# A minibinder against a Liberibacter PD-(D/E)XK nuclease family protein

Target sequence: MFYKKHILVSGRIDQISISQKNIFIFEYKTHHHVPEEIECIPSSHIAQLSIYEKILKDSYPDKSLTCLLIYVSQPKIFIIPQDKLNKAFAEIETTIS

Starting binder: ESILARLIRILKARVGSNEDKELLKKLIALLEALERAASSPEPTRVAVEVPKDPGSSARLRVRGAVIFKIDDEEYLLLWGVEIRFERFLEEEAQ

A model of the two together, with the target as the first chain:
Amino acid sequence: MFYKKHILVSGRIDQISISQKNIFIFEYKTHHHVPEEIECIPSSHIAQLSIYEKILKDSYPDKSLTCLLIYVSQPKIFIIPQDKLNKAFAEIETTIS
Amino acid sequence: ESILARLIRILKARVGSNEDKELLKKLIALLEALERAASSPEPTRVAVEVPKDPGSSARLRVRGAVIFKIDDEEYLLLWGVEIRFERFLEEEAQ
């Protein structure tokens, strides 16, 4: 017996930089309130990046990915740790099932 | 003054800290390249990656691209990126 489920995700990434060894994902936020520390970043912003990172990692398994979240109103830039991205994606997968 | 110019200045001030200098140097170079592209964007060849996995596919469409080098590593900087991802998941009925 079989059971099929189709997942379609489409979205926009502000900027991507790709080299032989590296991918950088840049996401800009115009949100009025800028997080003071990485722990204050809204979970939805991390979740969005985790999806893009997973898609690109599957397409380019030999490259290192770095995700950057930029709040333009101050401005402030965060480099998102891989463990936060992994946790966010795992939570999304749990919700989907 | 542009947001990119301010970000570049912020990152340059952080290079003297105990943070990862190579990463910060690459980020500064990437933002400087984007600032130049924003001043005079030129269309260039679009890179489209097609996954080999039969259960999933990903596509990128871009509004613009520029090629540059950092320390002999060639970078393709893409902006205005649309990503479309499909995955077919099969679940067995016991």
């Amino acid at each position: 017996m079989f059971y099929k489920k189709h997942i379609l995700v489409s979205g926009r990434i502000d900027q991507i930089s790709i080299s032989q060894k590296n991918i950088f994902i840049f996401e800009y936020k115009t949100h009025h309130h800028v997080p003071e520390e990485i722990e204050c970043i809204p979970s939805s912003h991390i979740a969005q990046l985790s999806i893009y990172e997973k898609i690109l990692k599957d397409s380019y398994p030999d490259k290192s990915l770095t995700c950057l979240l930029i709040y333009v109103s101050q401005p402030k830039i965060f480099i998102i740790p891989q463990d936060k991205l992994n946790k966010a994606f795992a939570e999304i997968e749990t919700t989907i099932s | 003054e542009s947001i990119l110019a301010r970000l570049i200045r912020i990152l340059k001030a952080r290079v003297g800290s105990n943070e990862d200098k190579e990463l910060l140097k690459k980020l500064i170079a990437l933002l400087e390249a984007l600032e130049r592209a924003a001043s005079s964007p030129e269309p260039t060849r679009v890179a489209v990656e097609v996954p080999k996995d039969p259960g999933s596919s990903a596509r990128l469409r871009v509004r613009g691209a520029v090629i540059f080098k950092i320390d002999d590593e060639e970078y393709l900087l893409l902006w205005g990126v649309e990503i479309r991802f499909e995955r077919f998941l099969e679940e067995e009925a016991q």

The target was a PD-(D/E)XK nuclease family protein from Liberibacter, possibly one domain of it. In the 94-residue starting binder, strands 3 and 4 paired with the target backbone between Tyr3 and Ile18. Helices 1 and 2 covered a hydrophobic surface including target Phe24, Phe26, Leu68, Pro75 and Ile77.

Every structure here, and every gain, loss or tie, was computed rather than measured. Each mutant was built on and compared with the reference, the best design up to that point.

## L24W

L24W scored level with the reference and was not kept. Binder Leu24, in helix 2, had no steady target contact. Tryptophan reached target Ile77, but the added packing brought no predicted benefit.

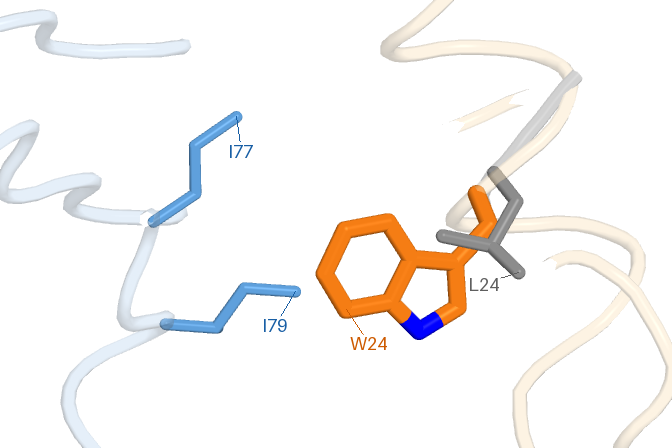
L24W near target Ile77 and Ile79, with the old side chain gray, the new one orange and target residues blue. Here and below, any dashes link polar atoms that lie close in one sampled model; a bond that most other predictions lack is treated as absent in the text.

## R6W, E73H and E91I

This mutant scored far below the reference and was dropped. Binder Arg6 had hydrogen-bonded to the target Gln74 backbone, Glu73 to target Ser19, Lys21 and Asn22, and Glu91 had paired with target Tyr3. No reliable complex emerged afterward. Disrupted polar contacts may have contributed, but no single replacement could be blamed.

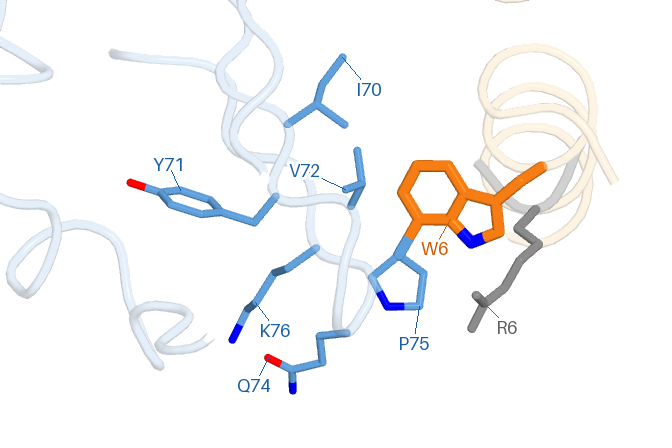
R6W beside target Val72, Gln74 and Pro75.

## R6N, L27A and E74F

Together, these replacements left predicted binding about unchanged and were not kept. In helix 1, Asn6 lost arginine's hydrogen bond to target Gln74. In helix 2, Leu27 had packed against target Phe24, Phe26, Leu68 and Ile79, while alanine retained only Leu68. Binder position 74 stayed peripheral. New contacts from binder Leu7 to target Tyr28 and binder Leu24 to target Ile79 may have compensated.

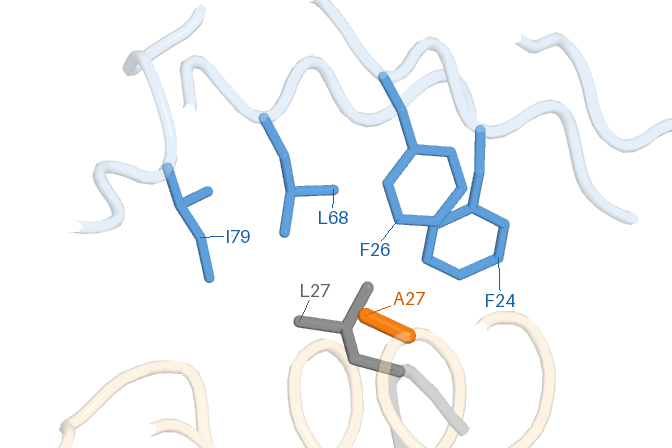
L27A among target Phe24, Phe26, Leu68 and Ile79.

## L11F and F85L

This pair was predicted to impair binding and was discarded. Binder position 11 met target Ile77 with either side chain. In strand 4, Leu85 kept the backbone pairing and the contact with target Ile55, but lost phenylalanine's packing against target Val9. The smaller side chain may have filled the site less well, though its effect was not isolated.

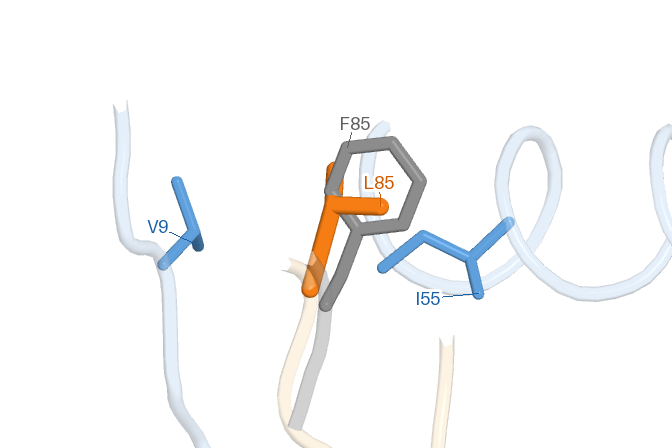
F85L beside target Val9 and Ile55.

## I10T and E90W

The mutant tied with the reference, which stayed in place. Binder Thr10 rested on target Pro75 as isoleucine had. In strand 4, Trp90 lay against target Tyr3 and Lys4, where glutamate had only grazed Tyr3, yet the pair offered no net gain.

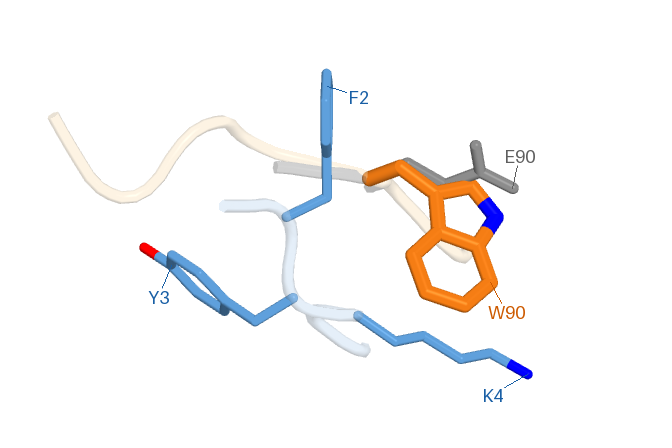
E90W beside target Phe2, Tyr3 and Lys4.

## L27R

L27R was predicted to impair binding severely and was rejected. Binder Leu27 had sat among target Phe24, Phe26, Leu68 and Ile79, and with arginine no dependable binding mode was found. Since alanine had been tolerated in a combined mutant, the likely problem was burying a long, charged side chain among nonpolar groups.

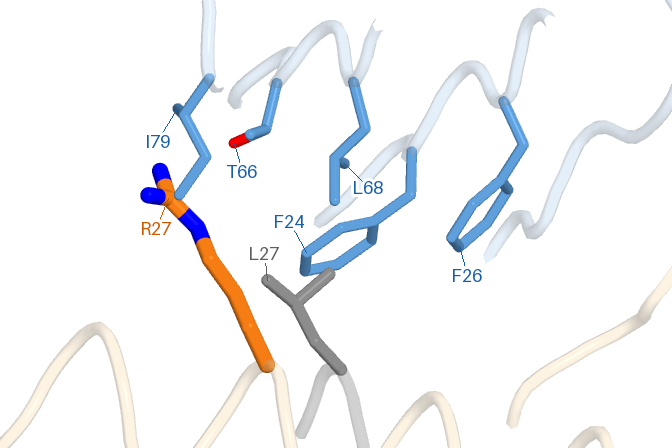
L27R at the patch formed by target Phe24, Phe26, Leu68 and Ile79.

## D53K, L60M and F88R

This mutant scored above the reference and replaced it. Binder Asp53, in a loop, had made no lasting contact, whereas lysine formed a salt bridge with target Asp58 and a hydrogen bond to its backbone. Binder Met60 only skimmed the target, like leucine before it, and Arg88 gave up most of phenylalanine's contact with target His6. Charge complementarity was a plausible explanation, although the three effects were not separated.

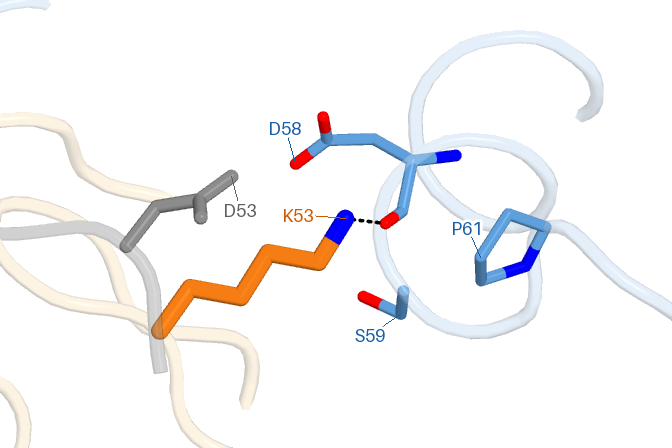
D53K near target Asp58, Ser59 and Pro61.

## I3R, L23T and E49R

These replacements were predicted to impair binding and were not retained. Binder Ile3 had packed on target Val72, and Leu23 on target Phe24 and Ile79; their polar substitutes made little contact. Binder Arg49 lost a backbone hydrogen bond to target Tyr60. Binder Leu27 also slipped off target Phe24 and Ile79, suggesting that the helices sat less snugly.

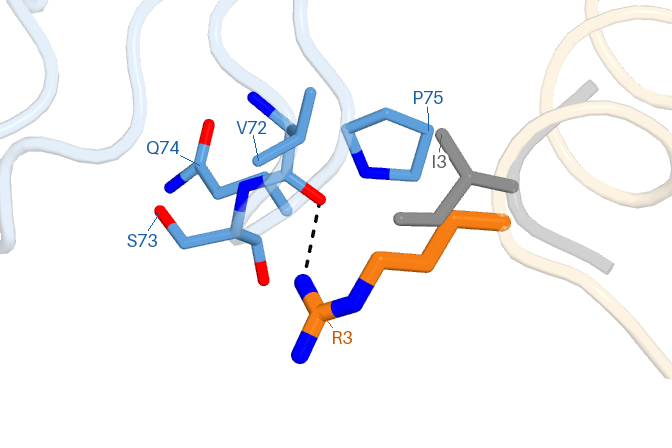
I3R beside target Val72, Gln74 and Pro75.

## L34F

L34F was predicted to improve binding and became the reference. Binder Leu34, in helix 2, had packed only on target Gln15. Phenylalanine kept that contact and reached target Phe26, probably extending the hydrophobic cover that the helix provided.

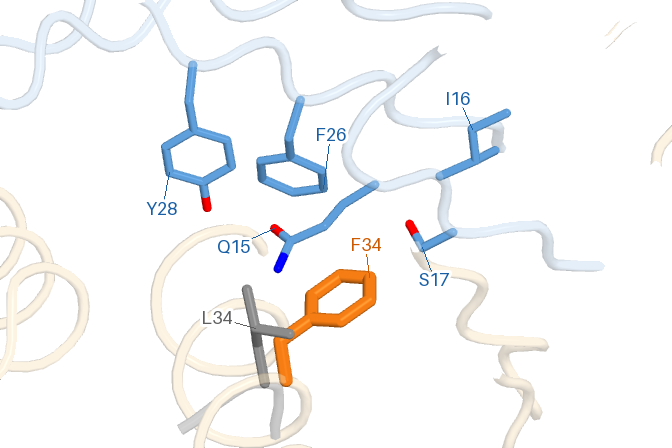
L34F near target Gln15, Phe26 and Tyr28.

## F34M

F34M scored about the same as the reference, so phenylalanine stayed. Binder Met34 lost target Gln15 but still reached target Phe26. Of the three side chains compared here, the two that touched Phe26 did best, suggesting that reach mattered more than aromaticity.

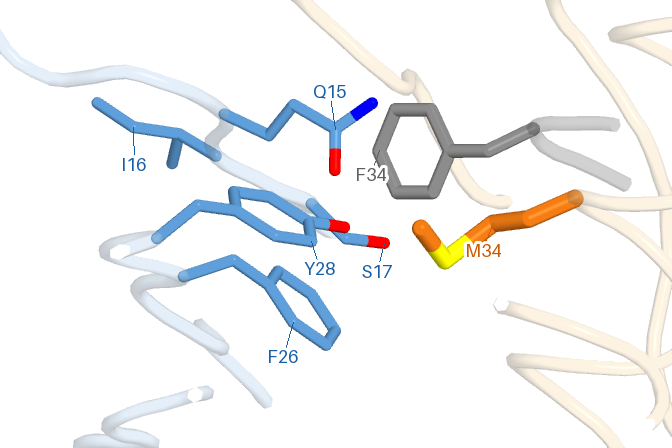
F34M near target Gln15, Phe26 and Tyr28.

## L78W and V81I

This mutant fell far below the reference and was dropped. Both binder strand positions kept their backbone hydrogen bonds and packing, while Trp78 added target Ile18 and Ile81 added target Gln15. The contacts did not explain so large a loss. Extra bulk may have strained the strand pairing, and binder Glu91 did lose its backbone bond to target Tyr3.

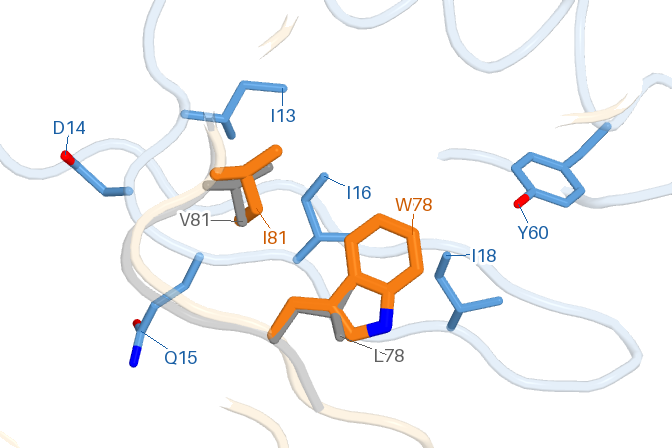
L78W and V81I along target Ile13, Gln15, Ile16 and Ile18.

## K53E and L78F

This pair was predicted to impair binding greatly and was discarded. Binder Glu53 lost lysine's hydrogen bond to the target Asp58 backbone and put a negative charge beside that acidic residue. Binder Phe78 packed on target Ile18 instead of Ile16. Charge repulsion, aromatic bulk or both could have been responsible.

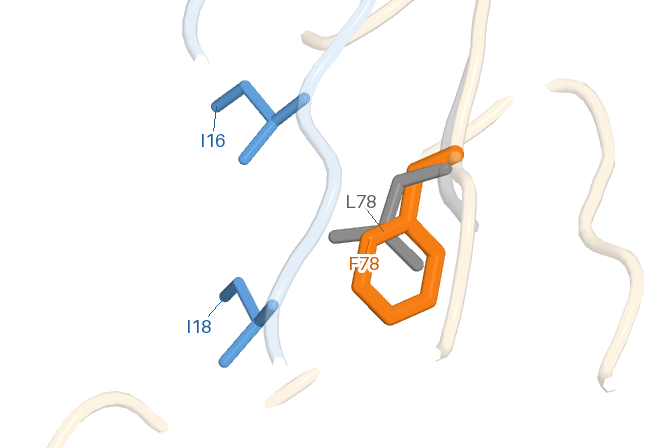
L78F beside target Ile16 and Ile18.

## F85Y

F85Y made no clear difference to predicted binding and was not kept. Binder Tyr85 preserved the packing on target Ile55, added target Val9 and hydrogen-bonded to target Asp58. Losses elsewhere, including binder Leu78 against target Ile16, may have offset these gains.

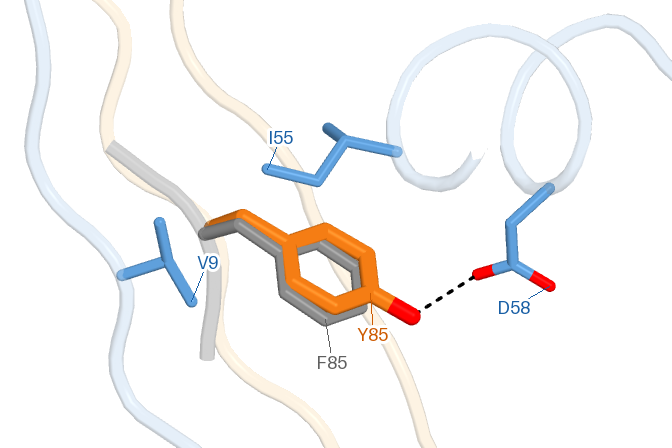
F85Y among target Val9, Ile55 and Asp58.

## R6A, L76F and L89F

The mutant scored below the reference and was set aside. Binder Ala6 still touched target Pro75 but lost the hydrogen bond to Gln74, a loss tolerated in the mutant containing R6N. Binder Phe76 kept its backbone pairing, while Phe89 packed on target Ile7 but no longer on Lys5. The salt bridge from binder Arg87 to target Asp58 also disappeared, leaving several possible causes.

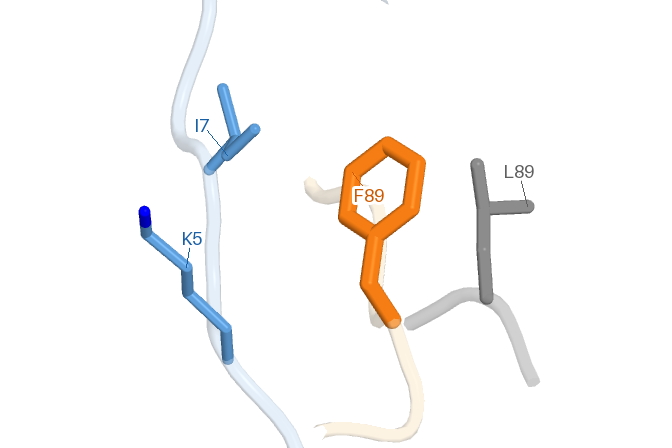
L89F beside target Lys5 and Ile7.

## L30I and A58L

These replacements were predicted to improve binding, and both entered the reference. Binder Ile30 met target Ser17, Phe24 and Phe26, as leucine had. In strand 2, Ala58 had hardly reached target Ile55 and Ser59, whereas leucine packed against both. Filling that gap was the more visible change, although a better fit of Ile30 could not be excluded.

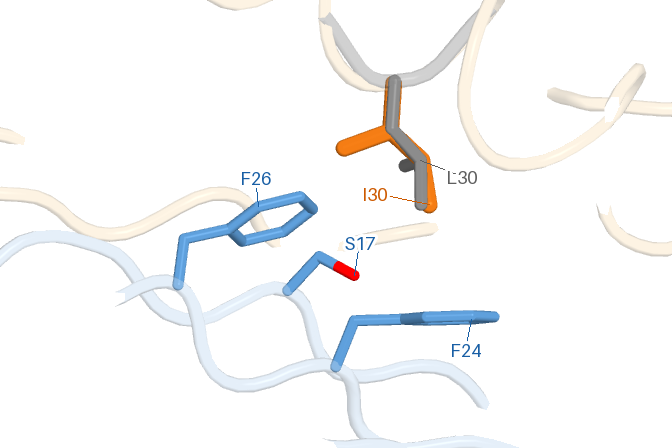
L30I against target Ser17, Phe24 and Phe26.

## L76F

Alone, L76F scored on a par with the reference and was not adopted. Binder Phe76 kept the pairing with target Ile18 and added a backbone hydrogen bond to target Ser17, but its ring found no packing partner on the target. This suggested that it had not driven the earlier triple mutant's decline, although the reference had since changed.

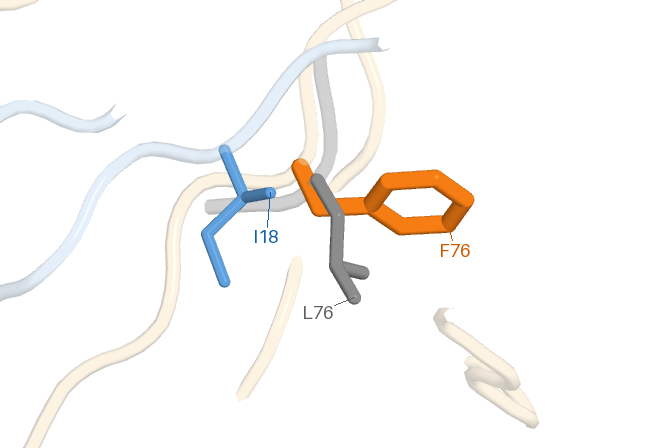
L76F next to target Ile18.

## E92N

E92N was neutral for predicted binding and was not kept. Binder Glu92, in strand 4, had only brushed target Met1 and Phe2, and asparagine made no steady contact, so there was apparently little to lose.

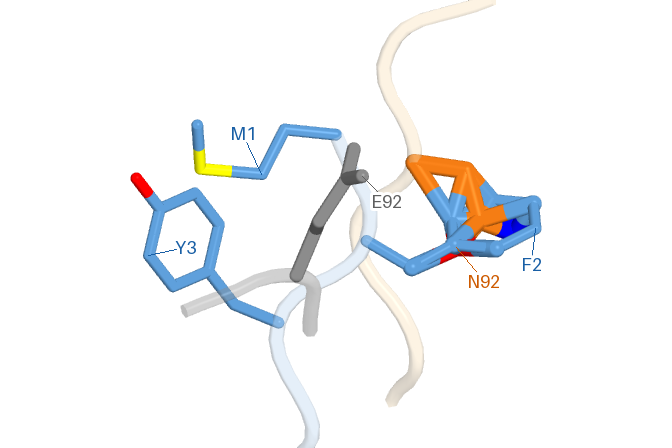
E92N near target Met1, Phe2 and Tyr3, with the old binder superposed on the new pose.

## I10V

I10V scored even with the reference, and isoleucine remained. Binder Val10 still packed on target Pro75, as threonine had earlier, suggesting that a smaller branched side chain was enough.

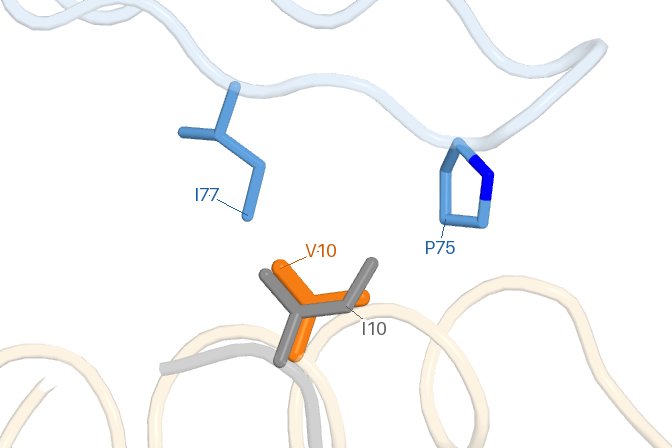
I10V beside target Pro75 and Ile77.

## The final design

The best design carried L30I, L34F, D53K, A58L, L60M and F88R, and scored far above the starting binder, with a confidently predicted interface.

Final binder: ESILARLIRILKARVGSNEDKELLKKLIAILEAFERAASSPEPTRVAVEVPKKPGSSLRMRVRGAVIFKIDDEEYLLLWGVEIRFERRLEEEAQ

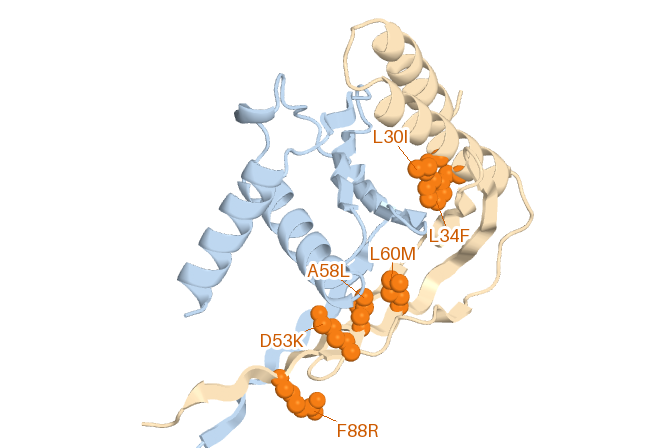
The whole final complex, with the target pale blue, the binder pale orange and side chains changed from the start as orange spheres.

## What this target wants from a binder

The predictions favored extensive backbone pairing with target residues 1 to 18, supported by nonpolar side chains at binder positions 78, 81, 83, 85 and 89. Leu78 and Val81 were best left alone, since both mutants that enlarged position 78, one also enlarging 81, scored far lower. Phenylalanine or tyrosine suited position 85.

On the helical face, the models favored hydrophobic residues at binder positions 3, 23, 27 and 30, and phenylalanine or methionine at 34 to reach target Phe26. At the target helix, they favored designs with binder Lys53 near target Asp58 and binder Leu58 against target Ile55 and Ser59, though neither was tested alone.

The predictions argued against arginine in the hydrophobic patch at binder position 27 and, less conclusively, against an acid at 53 or polar substitutes at 3 and 23. Added aromatic bulk at binder positions 24, 76 and 90 brought no predicted gain.